The target is the N-terminal domain of an ATP synthase F1 delta/epsilon subunit. The site is a face made mostly of beta strands, where hydrophobic side chains lie among polar and charged ones, and the binder is a 125-residue nanobody.

Target sequence: MHLEIVTPEASLVSGEVESVTVPGANGPFQMLNNHAAIVSTLVKGEVKFLGNPSIAEGYENKLSKDKDGKWVMEINSGTVQMADNKIIVLAD

Starting nanobody: EVQLVESGGGLVQPGGSLRLSCAASGVDSSIIISGWFRQAPGKGREFVATHGSLGGLGRTNYADSVKGRFTISRDNAGNSVYLQMNSLRAEDTAVYYCLFVTDDPDDPSKFAFYWGQGTQVTVSS

Co-folded model of the target and the binder:
Amino acid sequence: MHLEIVTPEASLVSGEVESVTVPGANGPFQMLNNHAAIVSTLVKGEVKFLGNPSIAEGYENKLSKDKDGKWVMEINSGTVQMADNKIIVLAD
Amino acid sequence: EVQLVESGGGLVQPGGSLRLSCAASGVDSSIIISGWFRQAPGKGREFVATHGSLGGLGRTNYADSVKGRFTISRDNAGNSVYLQMNSLRAEDTAVYYCLFVTDDPDDPSKFAFYWGQGTQVTVSS
């Protein structure tokens, strides 16, 4: 599935991923291929994704990897939308 | 070329109201998502509201700090997005930025993102 993580300053992450986990208001939840269409508000927490998408040049140190090999990015707030195997995270 | 023009900002007393507008021109693709972010002095930008969704569901989302006070809407053509701000508080003082998301005109498997230049809202007695 295709992930885009966008801030007002730049598109930080763009490309194919196997999974995305986001900090929903009722706790973290994971999205996989063929997940039903969703729109959700995100709270302060971590966005995690498994794969090797493109990361904007000069922003690589805003991301880390966890012990499971997933990329991790902290956000303060945002939204996530998914449909048709495309995910947009709008974050600060 | 795509251009976003924001308007409606200004100085208002606490408890007052403002209506922000953002008009897009040069957009050839359908606008999927439109919304607003804001940046208070000395802080990072934060999410305010969105209208529309992937898959065409037309949903609205709001940050908890603005629920019940702010209303996002779009015109019938979908090229303008509005933010009605009621019961304004000092903490709403910020530069407000609009956002439009479309399909990428050169690659429909991707998205294009357009940001406005910002409009100042100041809530002060």
């Amino acid at each position: 599935m295709h992930l885009e993580i966008v801030t007002p300053e730049a598109s930080l992450v763009s490309g194919e991923v196997e999974s995305v986990t986001v900090p929903g208001a009722n706790g973290p939840f994971q999205m996989l291929n063929n997940h039903a269409a969703i729109v959700s508000t995100l709270v302060k927490g971590e966005v995690k994704f498994l794969g090797n998408p493109s990361i904007a040049e000069g922003y690589e140190n805003k991301l880390s990897k966890d012990k499971d090999g997933k990329w991790v990015m902290e956000i303060n707030s945002g939204t996530v939308q998914m449909a048709d195997n495309k995910i947009i995270v709008l974050a600060d | 070329e795509v251009q976003l023009v924001e308007s409606g900002g200004g100085l208002v007393q606490p408890g007052g109201s403002l209506r922000l507008s953002c008009a897009a021109s040069g957009v050839d693709s359908s606008i999927i998502i439109s919304g607003w972010f804001r940046q208070a002095p000395g802080k990072g930008r934060e999410f305010v509201a969105t209208h529309g969704s992937l898959g065409g569901l037309g949903r609205t989302n709001y940050a908890d700090s603005v629920k019940g006070r702010f209303t996002i809407s779009r015109d019938n053509a979908g090229n303008s997005v509005y933010l009605q701000m009621n019961s304004l508080r000092a903490e709403d003082t910020a530069v407000y930025y609009c956002l439009f998301v479309t399909d990428d005109p050169d690659d429909p498997s991707k998205f294009a993102f357009y940001w406005g230049q910002g409009t100042q809202v100041t809530v002060s007695s």

Numbering runs sequentially along each chain, with no antibody scheme applied. All structures and binding effects here are model predictions, and none is an experimental finding.

At the start, the nanobody's CDR2 lies against target V39 and the strand around Q81, while CDR3 covers E4, V6, K86, I88 and L90. Framework residues help too, reaching target P8, G78, T79 and L90.

The first round tries T50N in CDR2, where the threonine just grazes target T79, Q81 and L90. In this model, the change appears to leave the binder worse at binding. The variant has no reliable pose, but the shorter, beta-branched threonine may suit this partly hydrophobic spot better than an amide does.

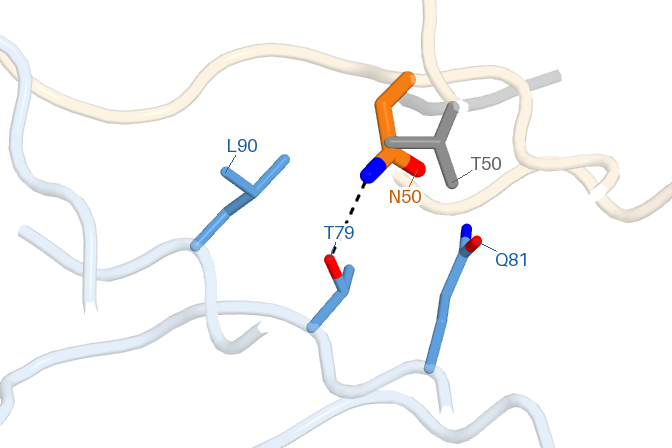
T50N beside target T79, Q81 and L90, with the old side chain gray, the new one orange and target residues blue. Each close-up shows one of several predicted models, with close polar atoms joined by dashes; the discussion ignores those that don't recur across predictions.

Next comes S53K+L54Y+G55Y+S109G. Binder L54 rests on target Q81, M82, A83 and I88, with a backbone hydrogen bond to Q81. S53 brushes V39 and Q81, G55 brushes A83, and CDR3's S109 lies near H2 and K86. We'd expect weaker binding than for the starting design. The model cannot place this variant with confidence; three larger side chains in a row could crowd CDR2.

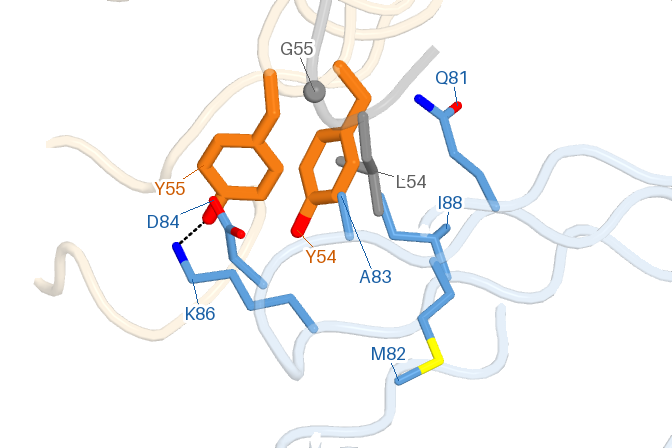
L54Y and G55Y with target Q81, M82, A83, D84, K86 and I88.

Round three makes I32K in CDR1, where the isoleucine has no lasting contact with the target. The variant shows essentially unchanged predicted binding. Its pose is uncertain, and the simplest reading is that the isoleucine contributes little here.

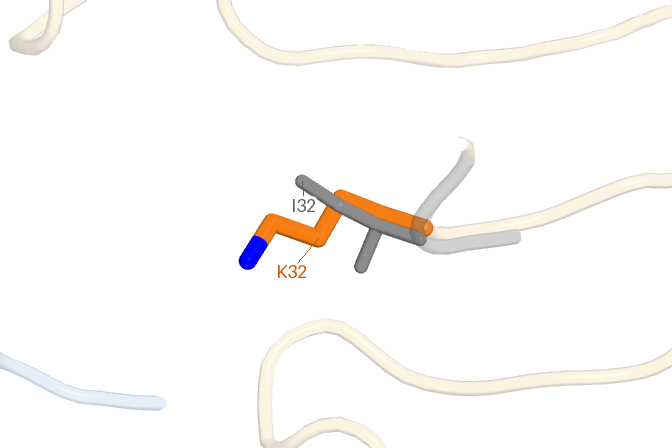
I32K, with no target residue close enough to be drawn.

I33H changes the neighboring residue, which leans on target Q81. The takeaway is that predicted binding deteriorates. No dependable pose emerges, though with target I88 and L90 nearby, a polar ring is plausibly a poor substitute for an aliphatic side chain.

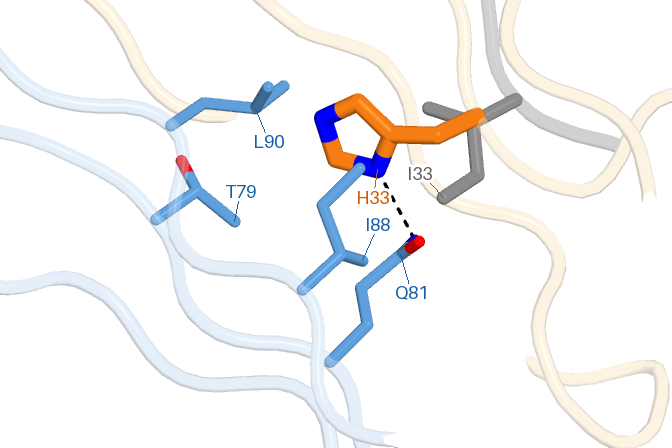
I33H with target T79, Q81, I88 and L90.

G52M+L54S+L57A stays within CDR2. Binder G52 and L54 both hydrogen-bond to target Q81 through the backbone, L54 also covers the strand beside it, and L57 has no regular partner. In the model, this leaves a poorer binder, without a settled pose. Methionine may be too large for the glycine's place, but the changes cannot be separated.

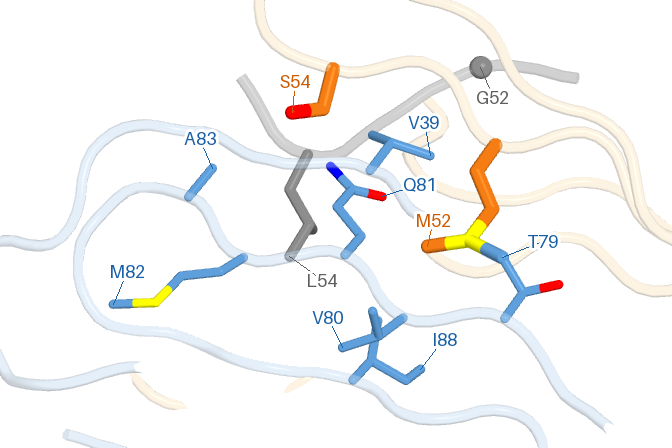
L54S and G52M with target V39, T79, V80, Q81, M82, A83 and I88.

T50K+G52S+P108L replaces the threonine near target T79, the glycine bonded to Q81, and a CDR3 proline whose backbone bonds to K86. We'd expect binding to be weaker than for the best design so far. The placement is again unclear. A charge near target L90 and the loss of proline's rigidity are both possible costs.

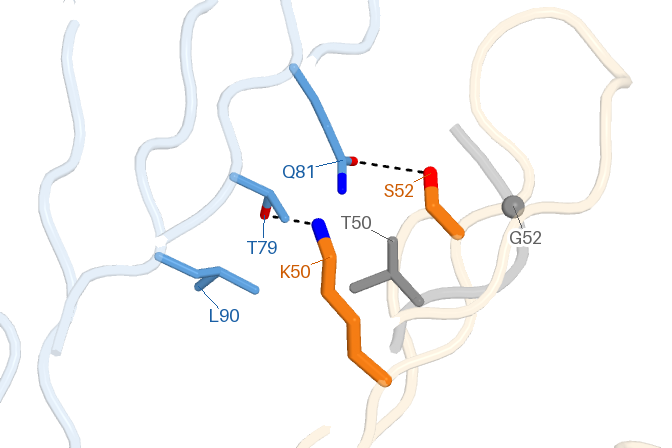
T50K and G52S with target T79, Q81 and L90.

Round seven is G52A+L54D+R59F+D103E. Besides the two residues bonded to target Q81, it changes R59, which lies on V39, and CDR3's D103, at the edge of contact with K86. Predicted binding is about unchanged. A52 and F59 sit against V39, D54 loses the leucine's contacts, and the longer E103 forms a salt bridge with K86. Binder F111 also reaches target I87. Gains and losses probably cancel, and the starting design stays in place.

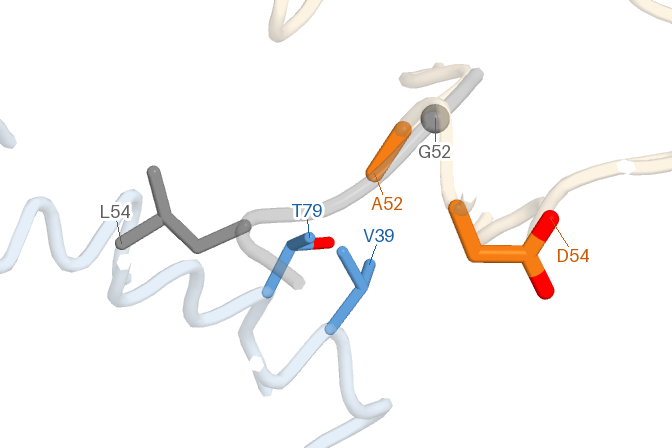
L54D and G52A with target V39 and T79, the old binder laid onto the new pose.

S34V+F111V+F113Q follows. CDR1's S34 makes no steady contact, whereas in CDR3, F111 covers target E4, K86 and I88, and F113 covers E4, V6 and I88. Here the prediction is that binding improves, and all three changes are carried forward. V34 stays off the target, V111 keeps E4 and Q113 keeps V6. Elsewhere, binder I33 gains target I88, T50 gains T79 and L57 gains A37, while G52 loses its bond to Q81. Smaller side chains may let the nanobody settle differently on the sheet, though no single change can take the credit.

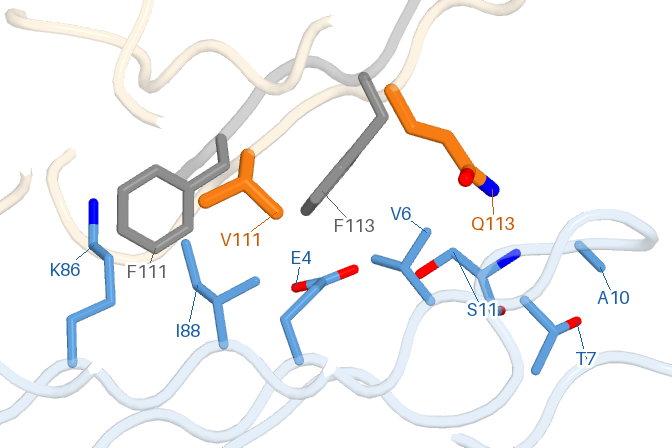
F113Q and F111V with target E4, V6, T7, A10, S11, K86 and I88.

On that new background, Q113T shortens the glutamine lying on target V6. In this model, the binder appears no better or worse. Threonine keeps the V6 contact, suggesting that either side chain can cover it, and Q113 stays.

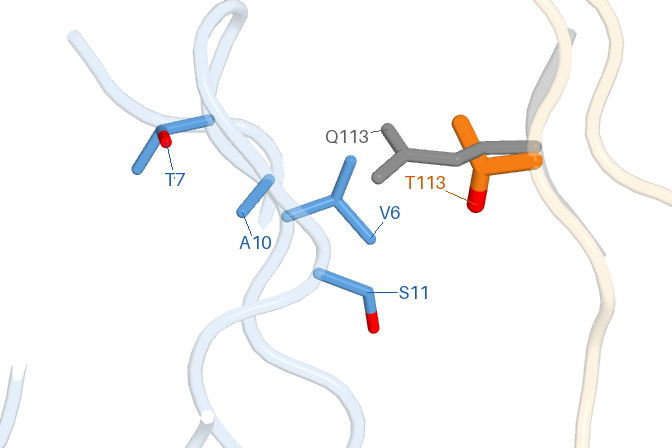
Q113T with target V6, T7, A10 and S11.

Round ten tries G52L+L54W+L99P. Binder G52 now only skims target Q81, L54 bonds to Q81 and covers it along with M82, A83 and K86, and CDR3's L99 sits on L90. We'd expect much weaker binding, and the model finds no convincing pose. Proline would trim a hydrophobic contact and remove a backbone NH, while the added bulk could obstruct CDR2.

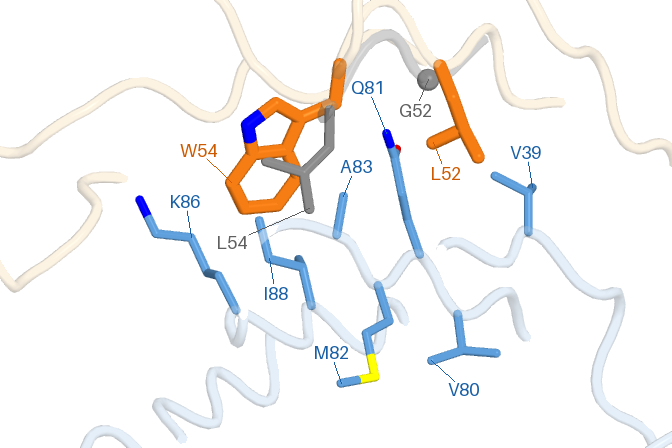
L54W and G52L with target V39, V80, Q81, M82, A83, K86 and I88, the variant laid onto the earlier design's pose.

In I33L+G55E+L57F, the isoleucine being replaced spans target Q81, I88 and L90, G55 is close to A83 and D84, and L57 touches A37. The variant shows reduced predicted binding. Without a trustworthy pose, I can only suggest that I33's shape matters or that glutamate is unwelcome near target D84.

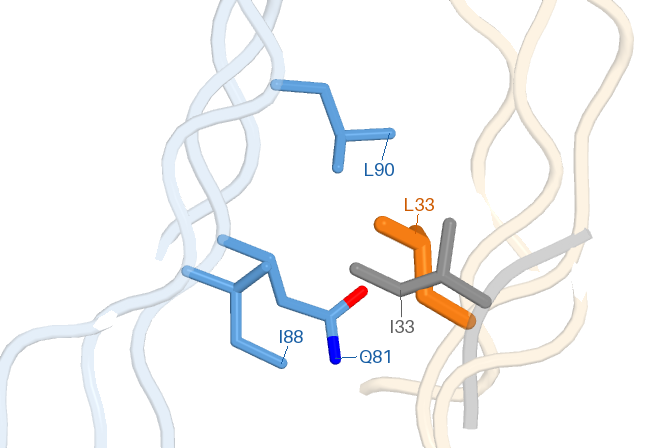
I33L with target Q81, I88 and L90.

S109L changes a CDR3 serine whose backbone now hydrogen-bonds to target H2. The modelled result is better binding, so L109 is kept. The backbone bond survives, and binder L57 loses its hold on target A37. This gain belongs to the leucine alone, but the contacts do not explain it.

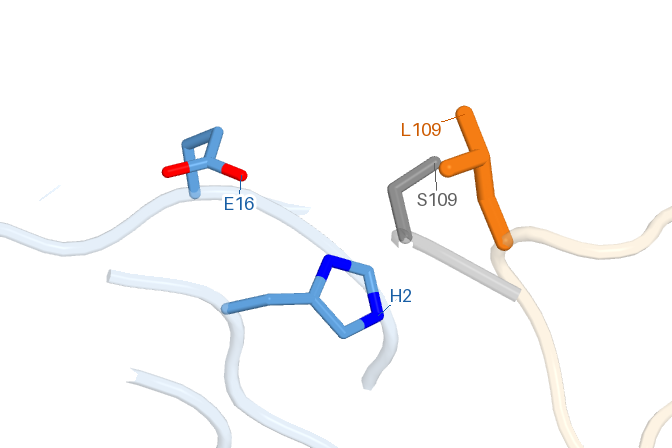
S109L with target H2 and E16.

Next is I32P+T50V+L57F+L99H. Binder I32 now lies on target I88, T50 on T79 and L99 on L90, with L57 just reaching A37. In the model, the binder appears far worse, and its position is unresolved. Histidine against target L90, proline in CDR1 and the missing hydroxyl at position 50 are all suspects.

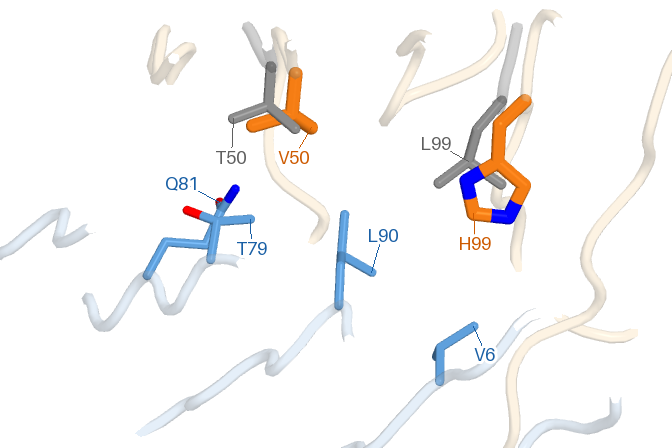
T50V and L99H with target V6, T79, Q81 and L90.

Round fourteen combines I32K+G52A+L54A+G58T. Binder I32 touches target I88, G52 skims Q81, L54 covers Q81 through A83 plus K86, and G58 has no steady partner. We'd expect stronger binding, and this becomes the best design so far. K32 lies across Q81 and I88, presumably using its aliphatic stem. A52 meets V39, T58 grazes it, and A54 keeps only Q81.

The neighbors shift as well. Binder T50 now hydrogen-bonds to target T79, R59 reaches S40, and I33 favors Q81 over I88, while framework R45 and F47 let go of P8 and G78. I suspect the two alanines let CDR2 seat better, but the four changes share the credit.

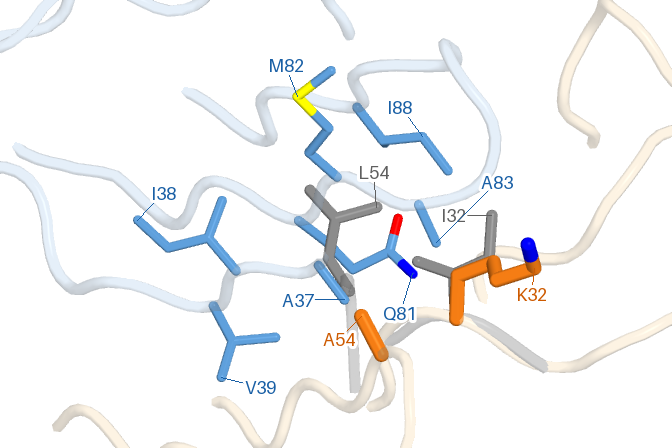
L54A and I32K with target A37, I38, V39, Q81, M82, A83 and I88, the old binder laid onto the new pose.

A54W+T58W+D103T+V111F alters both CDR2 and CDR3. Binder A54 touches target Q81, T58 lies near V39, D103 now makes a salt bridge with K86, and V111 rests on E4 and I88. The variant shows sharply reduced predicted binding and no firm pose. Threonine cannot make the salt bridge, and two tryptophans may overfill CDR2.

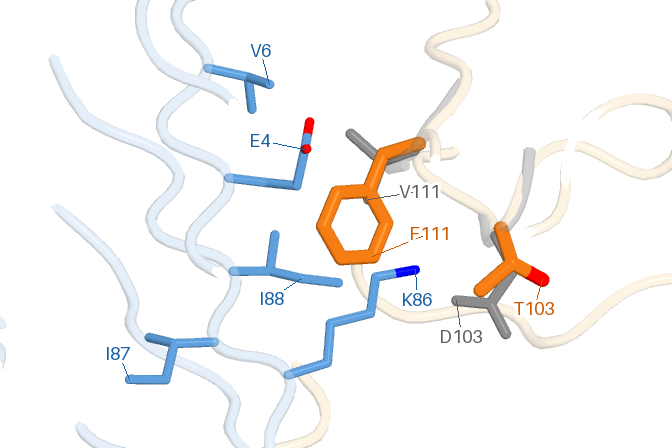
V111F and D103T with target E4, V6, K86, I87 and I88, the variant laid onto the earlier design's pose.

K32D+L57I+R59L replaces the lysine on target Q81 and I88, the leucine skirting A37 through V39, and the arginine on V39 and S40. Predicted binding holds steady, so nothing is kept. D32 hydrogen-bonds to Q81 and still touches I88, I57 settles on V39, and L59 spans V39 through T41. The positive charges at binder positions 32 and 59 seem dispensable.

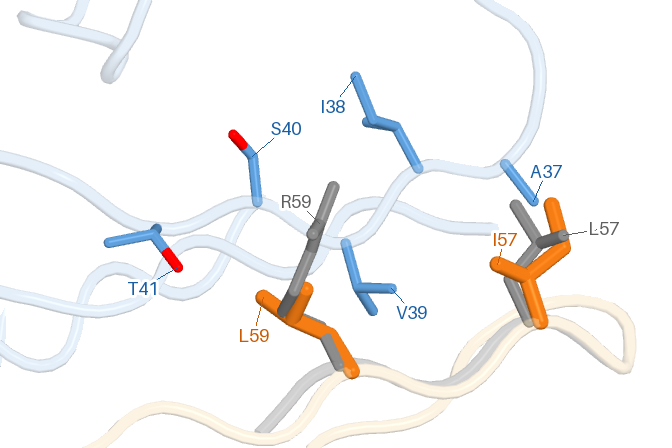
R59L and L57I with target A37, I38, V39, S40 and T41.

L109S+V111F+Q113K works on CDR3. L109 now both bonds to target H2 and lies against it, V111 covers E4 and I88, and Q113 covers V6 while bonding to the T7 backbone. In this model, binding appears about the same, and the changes are dropped. S109 mostly lets go of H2, but F111 spreads over H2, E4 and K86 through I88, with a backbone bond to E4. K113 keeps V6 and forms a salt bridge with E4. Other contacts are traded too, with binder K110 leaving E4 and W115 leaving P8, so the gains probably just offset the losses.

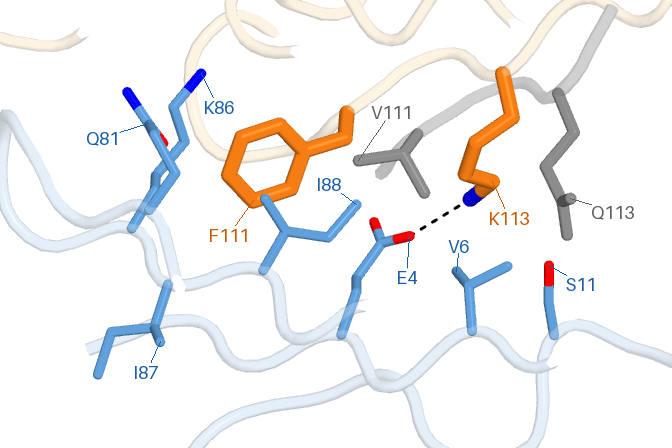
V111F and Q113K with target E4, V6, S11, Q81, K86, I87 and I88.

Round eighteen is K32L+A54V+V101L+K110M. Binder K32 and A54 flank target Q81, and K32 also touches I88. In CDR3, V101 grazes I88, and K110 lies on E4 with a backbone bond to K86. We'd expect far weaker binding. L32 keeps only I88, and I33 also comes off Q81. M110 keeps the backbone bond but loses E4. V54 adds V39, and L101 and framework F37 reach L90, yet this extra hydrophobic contact apparently cannot make up for what is lost at Q81 and E4.

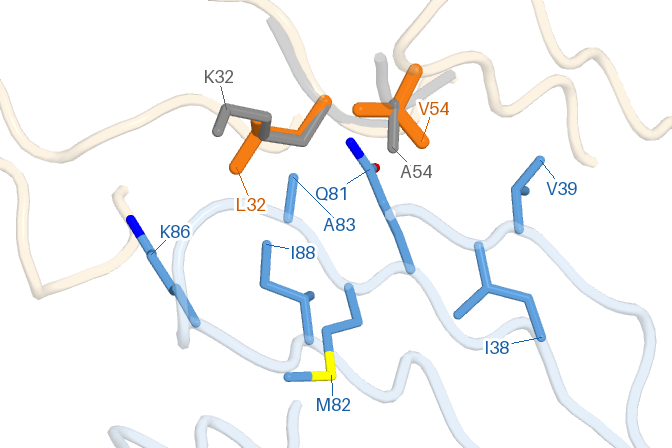
A54V and K32L with target I38, V39, Q81, M82, A83, K86 and I88.

K32H+S53T+V101L changes the lysine on target Q81 and I88, the serine whose backbone now bonds to Q81, and the valine near I88. The variant shows much the same predicted binding and is not kept. H32 holds both contacts and hydrogen-bonds to Q81, T53 preserves the backbone bond, L101 again reaches L90, and I33 gains T79. Since L101 is tolerated here, the previous round's loss more likely comes from its other changes.

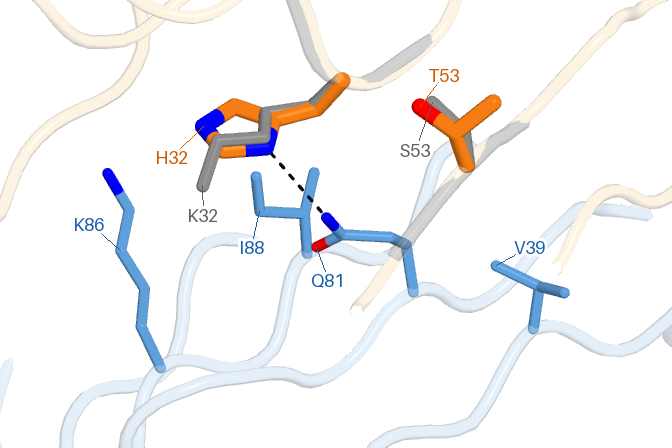
K32H and S53T with target V39, Q81, K86 and I88.

The best design overall is the one from round fourteen, carrying I32K+S34V+G52A+L54A+G58T+S109L+F111V+F113Q. It is predicted to bind far better than the start, with moderate confidence in the modelled interface.

Final nanobody: EVQLVESGGGLVQPGGSLRLSCAASGVDSSIKIVGWFRQAPGKGREFVATHASAGGLTRTNYADSVKGRFTISRDNAGNSVYLQMNSLRAEDTAVYYCLFVTDDPDDPLKVAQYWGQGTQVTVSS

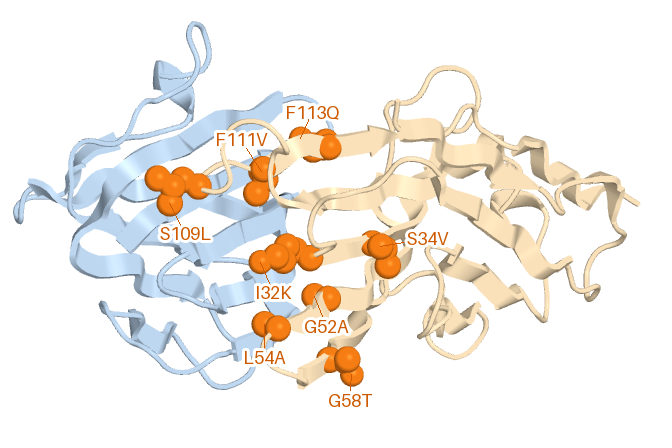
The final complex, with the target pale blue, the binder pale orange and side chains that differ from the start as orange spheres.

The predictions favor a binder that covers target I88, L90 and V39 with moderately sized side chains while satisfying the polar groups around them. That means isoleucine at binder position 33 and leucine at 99 over L90, threonine at 50 to hydrogen-bond with T79, and alanines at 52 and 54 by V39 and Q81, with the backbone of 53 bonded to Q81. Position 32 accepts lysine, histidine or aspartate, all of which engage Q81, and 59 can cover V39 with or without a charge.

In CDR3, they favor an acid at 103 facing target K86, backbone bonds to K86 from 108 and 110, leucine at 109 by H2, and lysine at 110 by E4. Valine at 111 with glutamine or threonine at 113 serves over E4, I88 and V6, although phenylalanine at 111 can be accommodated. Framework F37 and W115 cover target P8.

The clearest things to avoid are asparagine at 50 and histidine at 33, each unfavorable alone. Bulky residues at 52, 54 and 55, replacements for L99, and hydrophobic swaps that give up Q81 and E4 also fare poorly in the model, though that evidence comes only from combined changes.